Q: An arginine on a helix of the target, a bacterial GYD domain-containing protein, meets both chains of this antibody Fv. What surrounds it?

The target is: MPIFMMFGKYTTEAMQGISPGRTEKAVRLIKANGGKVVSMYAVMGKHDLVFTLDFPDSESAFATSVALNQLTGITFTTSPVVEVEMFDRLIAKAKEI

The starting Fv is: VH: QVQLQESGPGLVKPSETLSLTCTVSGFSSSYYASHWVRQAPGKGLEWLGVIESDGYTGYNTPFTSRLTISVDTSKNQFSLKLSSVTAADTAVYYCAREENYVILHWGQGTLVTVSS VL: EIVLTQSPDFQSVTPKEKVTITCRASQSVGENLHWYQQKPDQSPKLLIKHASELQSGIPSRFSGSGSGTDFTLTINSLEAEDAATYYCQQLGFYTATFGQGTKLEIK

Backbone model:
């Protein structure tokens, strides 16, 4: 299954609603859209949250990103990812062509 | 071990409100999701609704106008009220609880008959 | 609304044979599909979770497969105590649906 990273930023309104129950609801919503949680971290810096998720396709990841924003008020930026070793193989192959 | 027990009247008159309570024991989580499911005699399972420990609910569409599910976290109880009942609401009613986002723990069920 | 359709509705089977029950969802549910067994006068019992994960305490003759819209419950080498009604179930975001059930009887 392809892996996606979701980078979340709390809005001011979402900060006021932070609770442990919100995480449980987010996981429930991810699973309901066919996703699997690989990891979830609270982070410091430009973003506040980083999720690593498996989805069957990009449409499921997109729908989940929208639904999470509606549920939580957190703005998510979603990127498909590959491991660096795979990226290096893809670049090497492209240069041969 | 998580255990669930349904309680309430076994007989309800048509047009009245069916009211059941589920008492849950053997758990320590502050977050949980709990369900009501019913089964008419000789028929399949029919999901009615879900409630989370914070009171958020989801109802099966045909029941949205008649069904209320509530939770009392201080008593480890959640409840069902189904208004305006008819003979079609005669069924065994089960309460159930999720574990890891799957319905796992079930009560024994209680038969509710809607009859004059 | 997601509709789950099981096949067959009823099956009479001989002990030690392999039994296959299917469940088709009206739209994709990923792996969010679960199987329950219900014996007469008993509560439903979880057998398979997330399409293919065997629940603790369930005999290994039970297995599940599938994803998306097409799912299968398999009982290898049927035993007499497996006579029951089997339901598939999907658990959505604050929603859930059961299939109509498949009744297995022993010949």
């Amino acid at each position: 299954m392809p892996i996606f990273m979701m980078f979340g930023k709390y809005t001011t309104e979402a900060m006021q609603g932070i609770s442990p129950g919100r995480t449980e609801k987010a996981v429930r919503l991810i699973k309901a859209n066919g996703g699997k949680v690989v990891s979830m971290y609270a982070v410091m810096g430009k973003h506040d949250l980083v999720f690593t998720l498996d989805f069957p396709d990009s449409e499921s990841a997109f729908a989940t990103s929208v639904a999470l924003n509606q549920l939580t008020g957190i703005t998510f930026t979603t990127s498909p990812v590959v491991e660096v070793e795979m990226f290096d193989r893809l670049i090497a192959k492209a240069k041969e062509i | 071990q998580v255990q669930l027990q349904e309680s309430g009247p076994g007989l309800v008159k048509p047009s009245e409100t069916l009211s059941l309570t589920c008492t849950v024991s053997g758990f320590s989580s502050s977050y949980y999701a709990s369900h009501w499911v019913r089964q008419a005699p000789g028929k399949g399972l029919e999901w009615l609704g879900v409630i989370e420990s914070d009171g958020y609910t989801g109802y099966n569409t045909p029941f949205t106008s008649r069904l209320t599910i509530s939770v009392d976290t201080s008593k480890n109880q959640f409840s069902l009220k189904l208004s305006s009942v008819t003979a079609a609401d005669t069924a065994v009613y089960y309460c159930a609880r999720e574990e890891n986002y799957v319905i796992l723990h079930w009560g024994q069920g209680t038969l509710v008959t809607v009859s004059s | 609304e997601i509709v789950l359709t099981q096949s067959p509705d009823f099956q009479s089977v001989t002990p030690k044979e392999k039994v296959t029950i299917t469940c088709r969802a009206s739209q994709s549910v990923g792996e969010n599909l679960h199987w329950y067994q219900q014996k007469p006068d008993q509560s439903p019992k979880l057998l398979i979770k997330h399409a293919s994960e065997l629940q603790s305490g369930i005999p290994s003759r039970f297995s599940g497969s599938g994803s998306g819209t097409d799912f299968t419950l398999t009982i290898n080498s049927l035993e007499a105590e497996d006579a029951a009604t089997y339901y598939c179930q999907q658990l959505g975001f604050y929603t859930a649906t059961f299939g109509q059930g498949t009744k297995l009887e022993i010949k």

A: Numbering sequentially along each chain, that is target R28. It forms a salt bridge with VH E98 and lies against VH Y101, VL F93 and VL Y94. Nearby, target K25 pairs with VH E52 and VH D54. All structures and outcomes here are computed predictions, untested by experiment.

Q: After VH Y56D, does binding to the target go down?

A: No, it is predicted to go up instead. The tyrosine only grazes target K25, whereas aspartate forms a salt bridge with it, plausibly strengthening the acidic CDR-H2 cluster around that lysine. This mutant becomes the baseline.

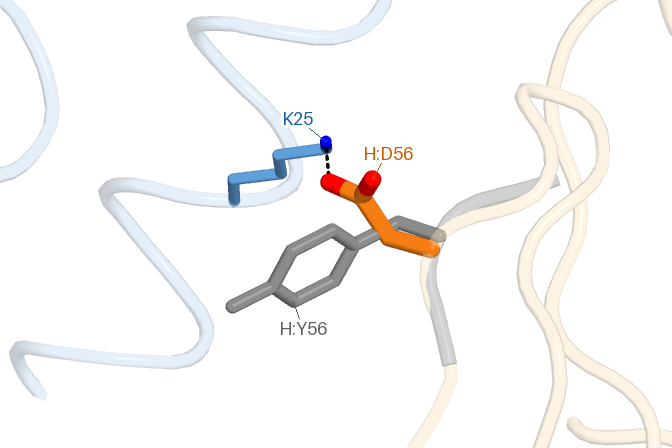
VH Y56D beside target K25, with the old side chain gray, the new one orange and target residues blue. Throughout, dashed lines are the polar contacts of just the one model drawn; a bond that most other predictions lack is treated as absent in the text.

Q: Is VH E98D a weaker or stronger partner?

A: Far weaker, the prediction says. The CDR-H3 glutamate bridges to target R28; with aspartate, the complex cannot be placed reliably. The charge is unchanged, so shorter reach is the likely problem.

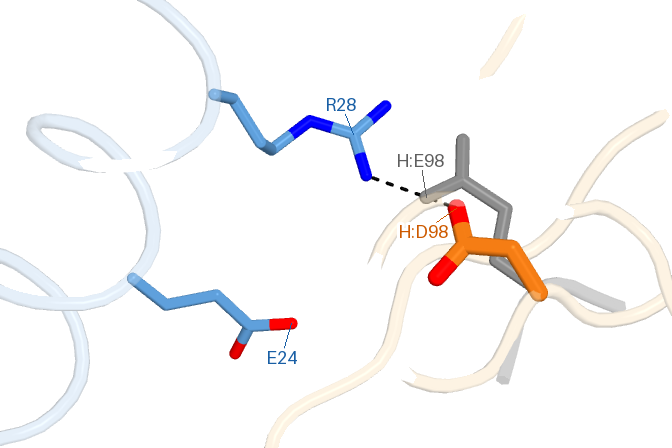
VH E98D with target E24 and R28.

Q: Assess whether VL F93I damages binding.

A: It does; predicted binding suffers badly. The CDR-L3 phenylalanine rests against target R28, L29 and L71, while isoleucine yields no dependable arrangement. A smaller, branched hydrophobe apparently cannot replace the flat ring.

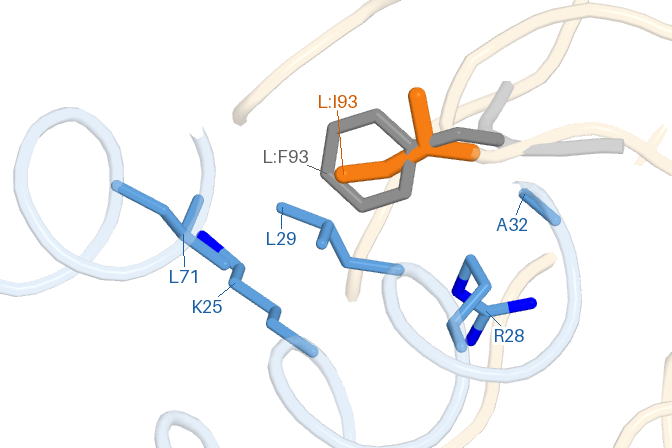
VL F93I with target R28, L29 and L71.

Q: Does binding fall after VL Y94H?

A: No, modelled binding rises, and the change is kept. In the baseline this CDR-L3 tyrosine only brushes target K25 and R28, and histidine just brushes R28. These contacts don't explain the gain.

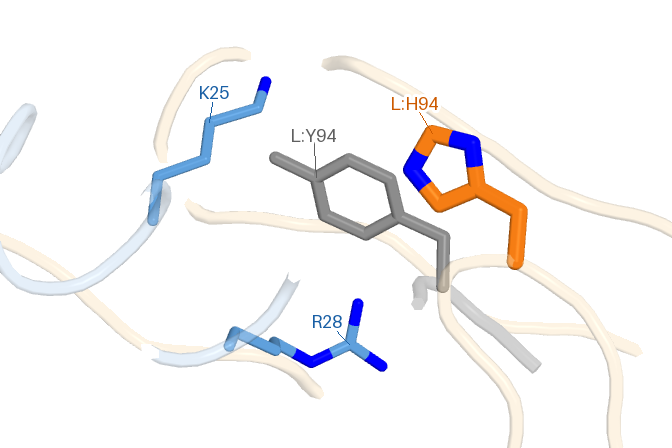
VL Y94H with target K25 and R28.

Q: Does VL F93E make a weaker or stronger partner?

A: Much weaker, as computed. Phenylalanine lies against target K25, R28 and L29, and its backbone hydrogen-bonds to R28. Glutamate leaves the binding geometry uncertain, probably because a charge suits this largely hydrocarbon surface poorly.

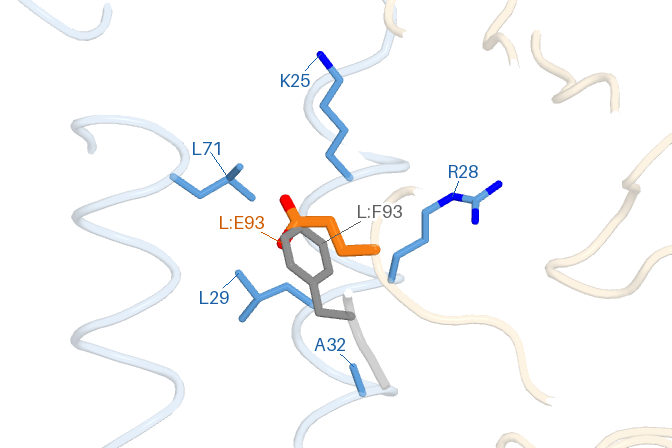
VL F93E with target K25, R28 and L29.

Q: Assess whether VH V50Y harms binding.

A: It does; expected binding suffers. The CDR-H2 valine scarcely reaches target R28, while tyrosine presses against it. Added contact need not help: the ring may crowd an arginine that is already well surrounded.

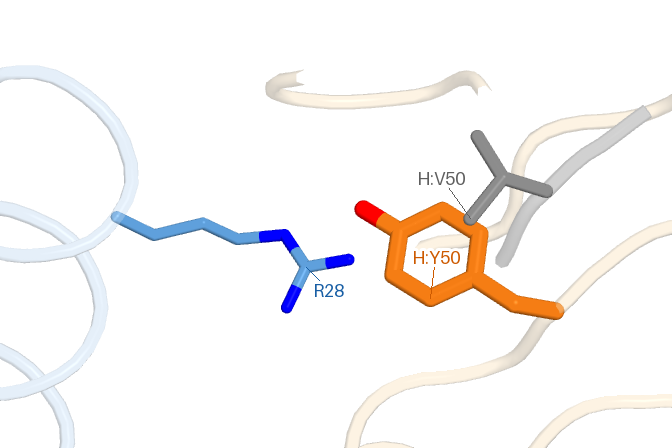
VH V50Y with target R28.

Q: After VH Y31H, does binding go down?

A: Yes, it goes down in the prediction. The CDR-H1 tyrosine spans target G21, E24, K25 and R28. Histidine keeps only E24, and VH E52 stops packing against target K25. The smaller ring seems to cover too little of the helix.

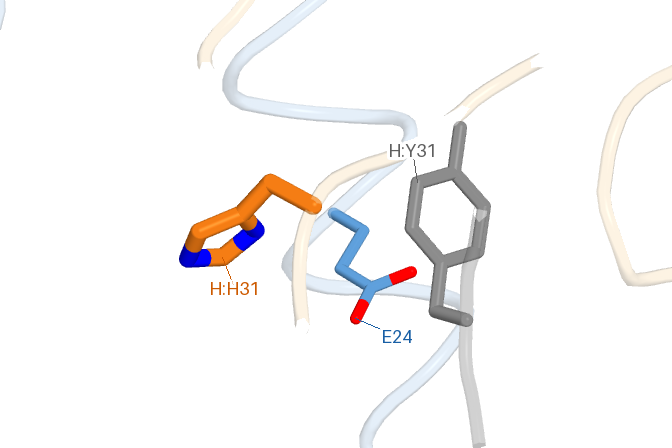
VH Y31H with target E24, the old binder superimposed on the new pose.

Q: Is the VL G30Y mutant weaker or stronger?

A: Stronger, by prediction, and it becomes the baseline. The CDR-L1 glycine has no lasting contact, but tyrosine reaches target N33, G34 and P56, which probably helps by widening the interface. Elsewhere, VH S29 gains a hydrogen bond to target E24, and VH Y101 and VL F93 pick up target A32, though VH Y101 leaves target V27.

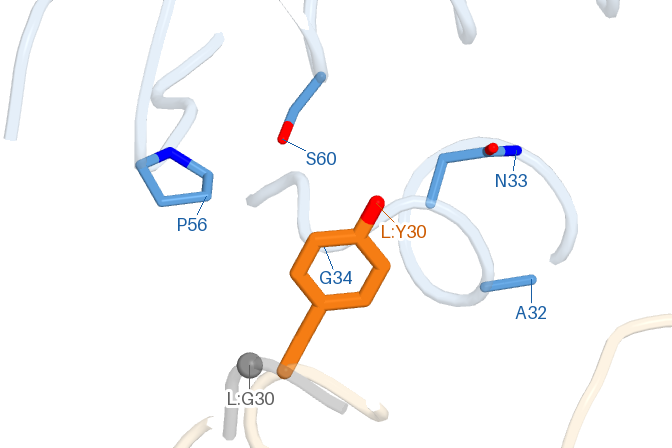
VL G30Y with target N33, G34 and P56.

Q: Assess whether VH Y101D damages binding.

A: It does; computed binding declines. The CDR-H3 tyrosine covers target R28, K31 and A32. Aspartate adds a salt bridge to K31 but loses A32, as does VL F93. Although VL N32 gains a hydrogen bond to that alanine's backbone, VH S29 and VH A33 lose their contacts. Broad packing seems worth more here than a charge pair.

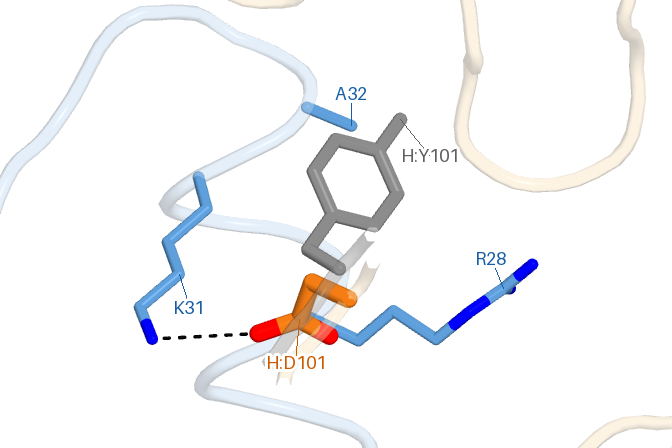
VH Y101D with target R28, K31 and A32.

Q: Does binding drop with VL Q55E?

A: No, predicted binding stays about level. Neither side chain at this CDR-L2 position steadily touches the target, and the baseline keeps glutamine.

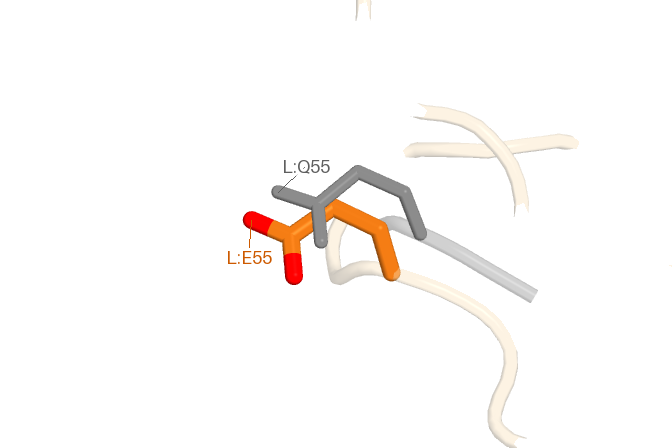
VL Q55E, with no target residue near enough to draw.

Q: Is VH S53R a weaker or stronger partner?

A: Weaker, it appears from the modelling. The CDR-H2 serine has no steady contact, while arginine forms a salt bridge with target E24. However, VH S29 loses its bond to that glutamate, and VH Y31 leaves target G21 and K25. Those losses may outweigh both the bridge and the return of VH Y101 to target V27.

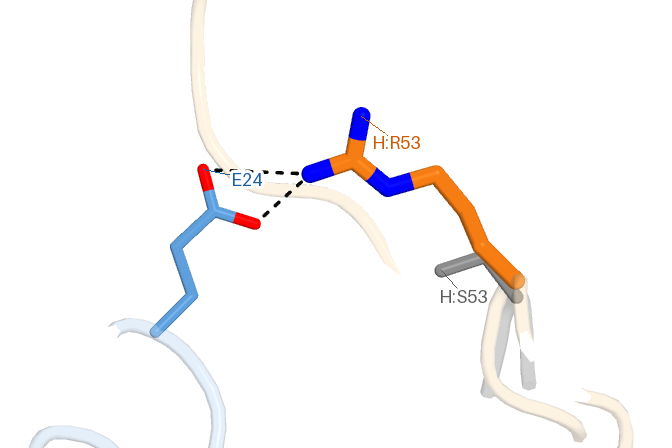
VH S53R with target E24.

Q: Assess whether VL Y30P hurts binding.

A: It does; modelled binding suffers. Proline retains target G34 but gives up N33 and P56. It presumably lacks the tyrosine's reach, and may also constrain CDR-L1.

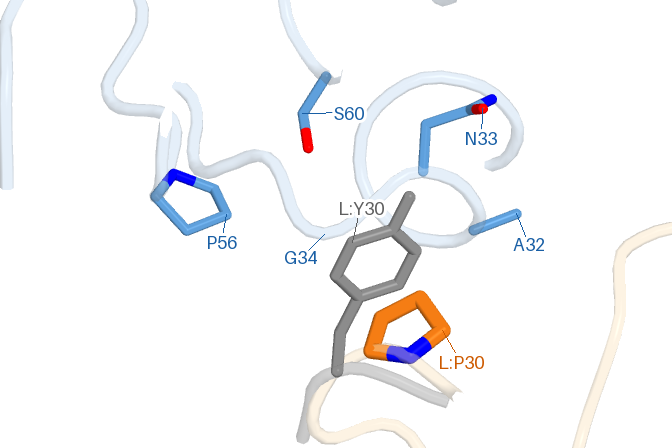
VL Y30P with target N33, G34 and P56.

Q: After VH E98Q, does binding go down?

A: Yes, it is predicted to fall sharply. The salt bridge to target R28 dwindles to a glancing touch. VH Y31 loses target K25 and R28, and VH S29 its hydrogen bond, despite new packing at target P20 and V27. Glutamine has glutamate's length, so the charge appears to matter as well as the reach.

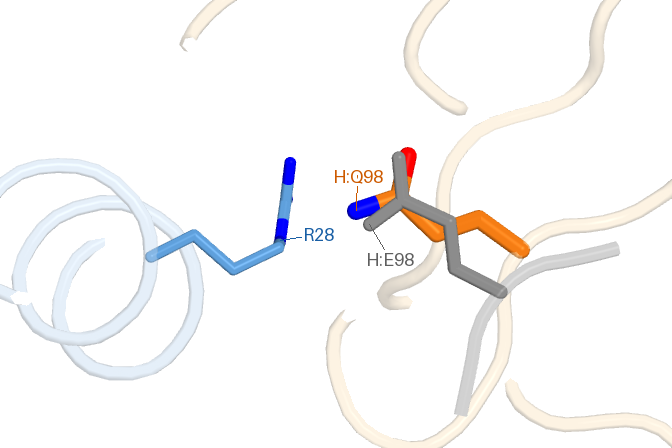
VH E98Q with target R28.

Q: Does VL N32Y give a weaker or stronger partner?

A: A weaker one, as predicted. The CDR-L1 asparagine hydrogen-bonds to the backbone of target K31. Tyrosine instead rests on target K31 and G34 and bonds to the G35 backbone. VL E31 gains packing against target K36, but VH A33 loses target R28, so the bulk may shift the Fv unfavorably.

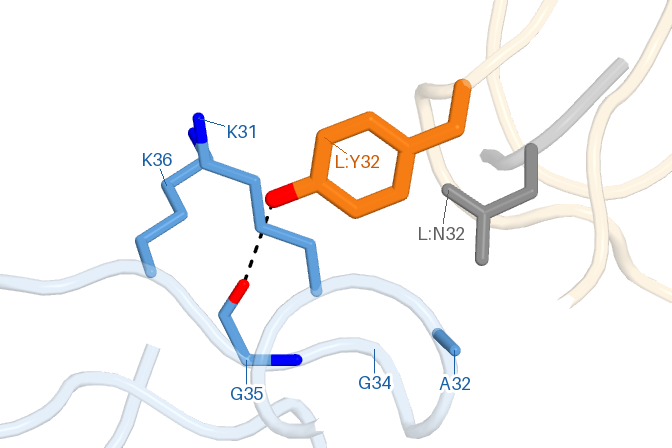
VL N32Y with target K31, G34, G35 and K36.

Q: Assess whether VL Y30R damages binding.

A: It does; expected binding suffers greatly. Arginine trades the packing against target N33, G34 and P56 for a hydrogen bond to target S60. A flexible, charged chain seems a poor substitute for a ring on this patch.

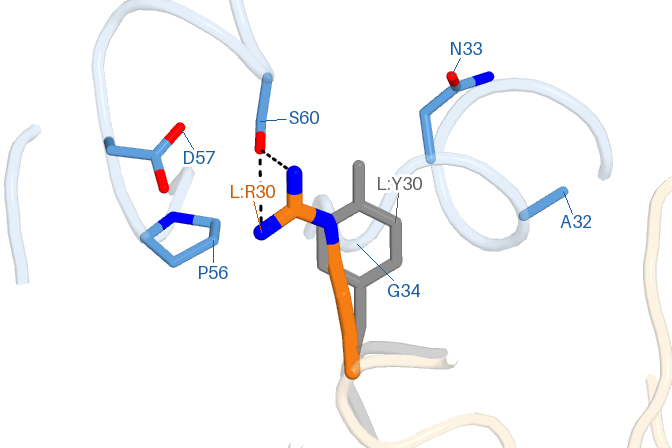
VL Y30R with target N33, G34, P56 and S60.

Q: Does binding decrease after VL H94D?

A: Yes, computed binding decreases. Histidine skims target R28, and aspartate makes no consistent contact. So small a difference leaves the cause unclear.

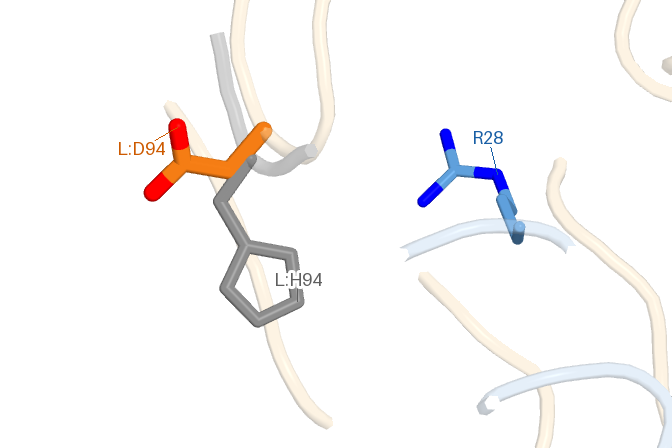
VL H94D with target R28.

Q: Is the VH Y31Q mutant weaker or stronger?

A: Weaker, the prediction suggests. Glutamine keeps target G21 and E24 but loses K25, R28 and the backbone hydrogen bond to E24. VH A33 also leaves target R28, and VL F93 leaves target A32. As with histidine, the larger ring's coverage is probably missed.

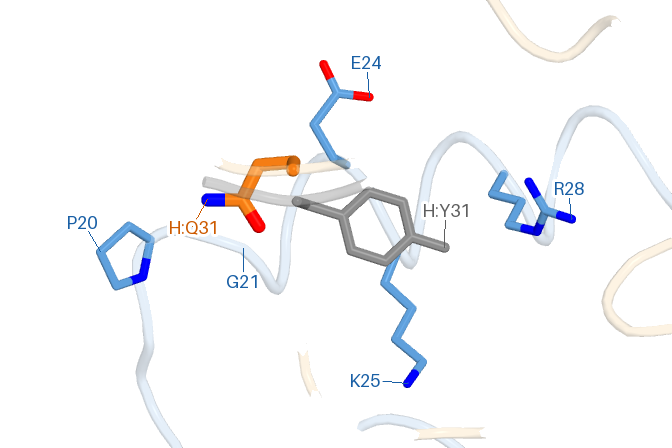
VH Y31Q with target G21, E24, K25 and R28.

Q: Assess whether VH S29W impairs binding.

A: It doesn't; predicted binding is roughly stable. The CDR-H1 serine hydrogen-bonds to target E24, while tryptophan has no steady contact, so that bond looks dispensable. The baseline keeps serine.

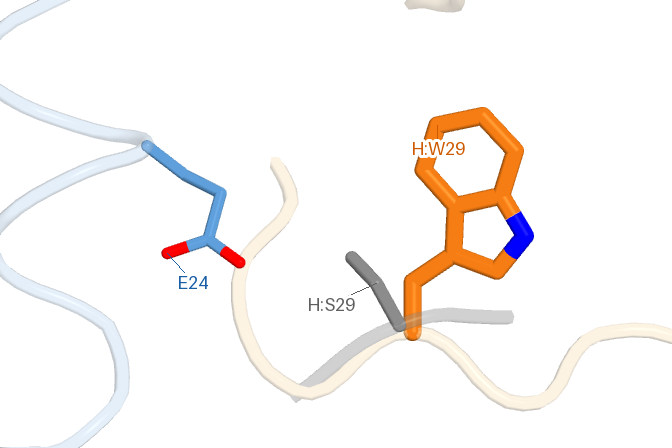
VH S29W with target E24.

Q: Which design comes out best overall?

A: VH Y56D + VL Y94H + VL G30Y. It ranks far above the start, with moderate confidence in its predicted interface.

Its sequence is: VH: QVQLQESGPGLVKPSETLSLTCTVSGFSSSYYASHWVRQAPGKGLEWLGVIESDGDTGYNTPFTSRLTISVDTSKNQFSLKLSSVTAADTAVYYCAREENYVILHWGQGTLVTVSS VL: EIVLTQSPDFQSVTPKEKVTITCRASQSVYENLHWYQQKPDQSPKLLIKHASELQSGIPSRFSGSGSGTDFTLTINSLEAEDAATYYCQQLGFHTATFGQGTKLEIK

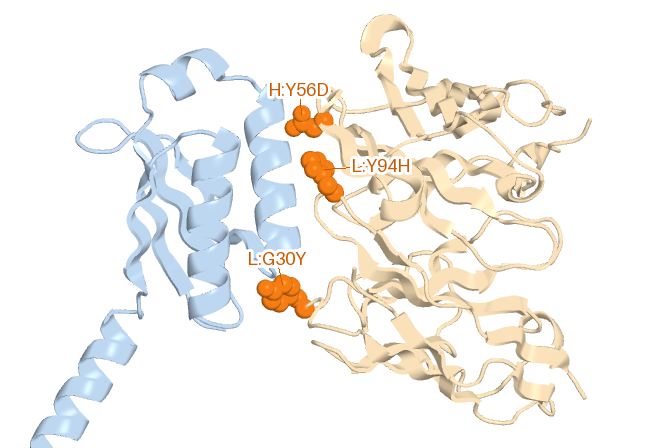
The whole final complex, with the target pale blue, the binder pale orange and side chains that differ from the start as orange spheres.

Q: What does this target want from a binder?

A: The predictions favor well-placed acids facing its basic residues. Target R28 calls for glutamate at VH 98, apparently for both length and charge. Target K25 is met by VH E52, D54 and D56, and target K36 by VL E31, though of these only VH 56 is varied.

They also favor aromatic rings around those pairs: VL F93 against target K25, R28, L29 and A32, VH Y31 and VH Y101 along the helix, and VL Y30 over target N33, G34 and P56. At VL 94, histidine does better than tyrosine or aspartate, for no evident reason.

They disfavor replacing those rings, adding bulky tyrosines at VH 50 or VL 32, and gaining a salt bridge at the expense of existing packing, as at VH 53 and VH 101.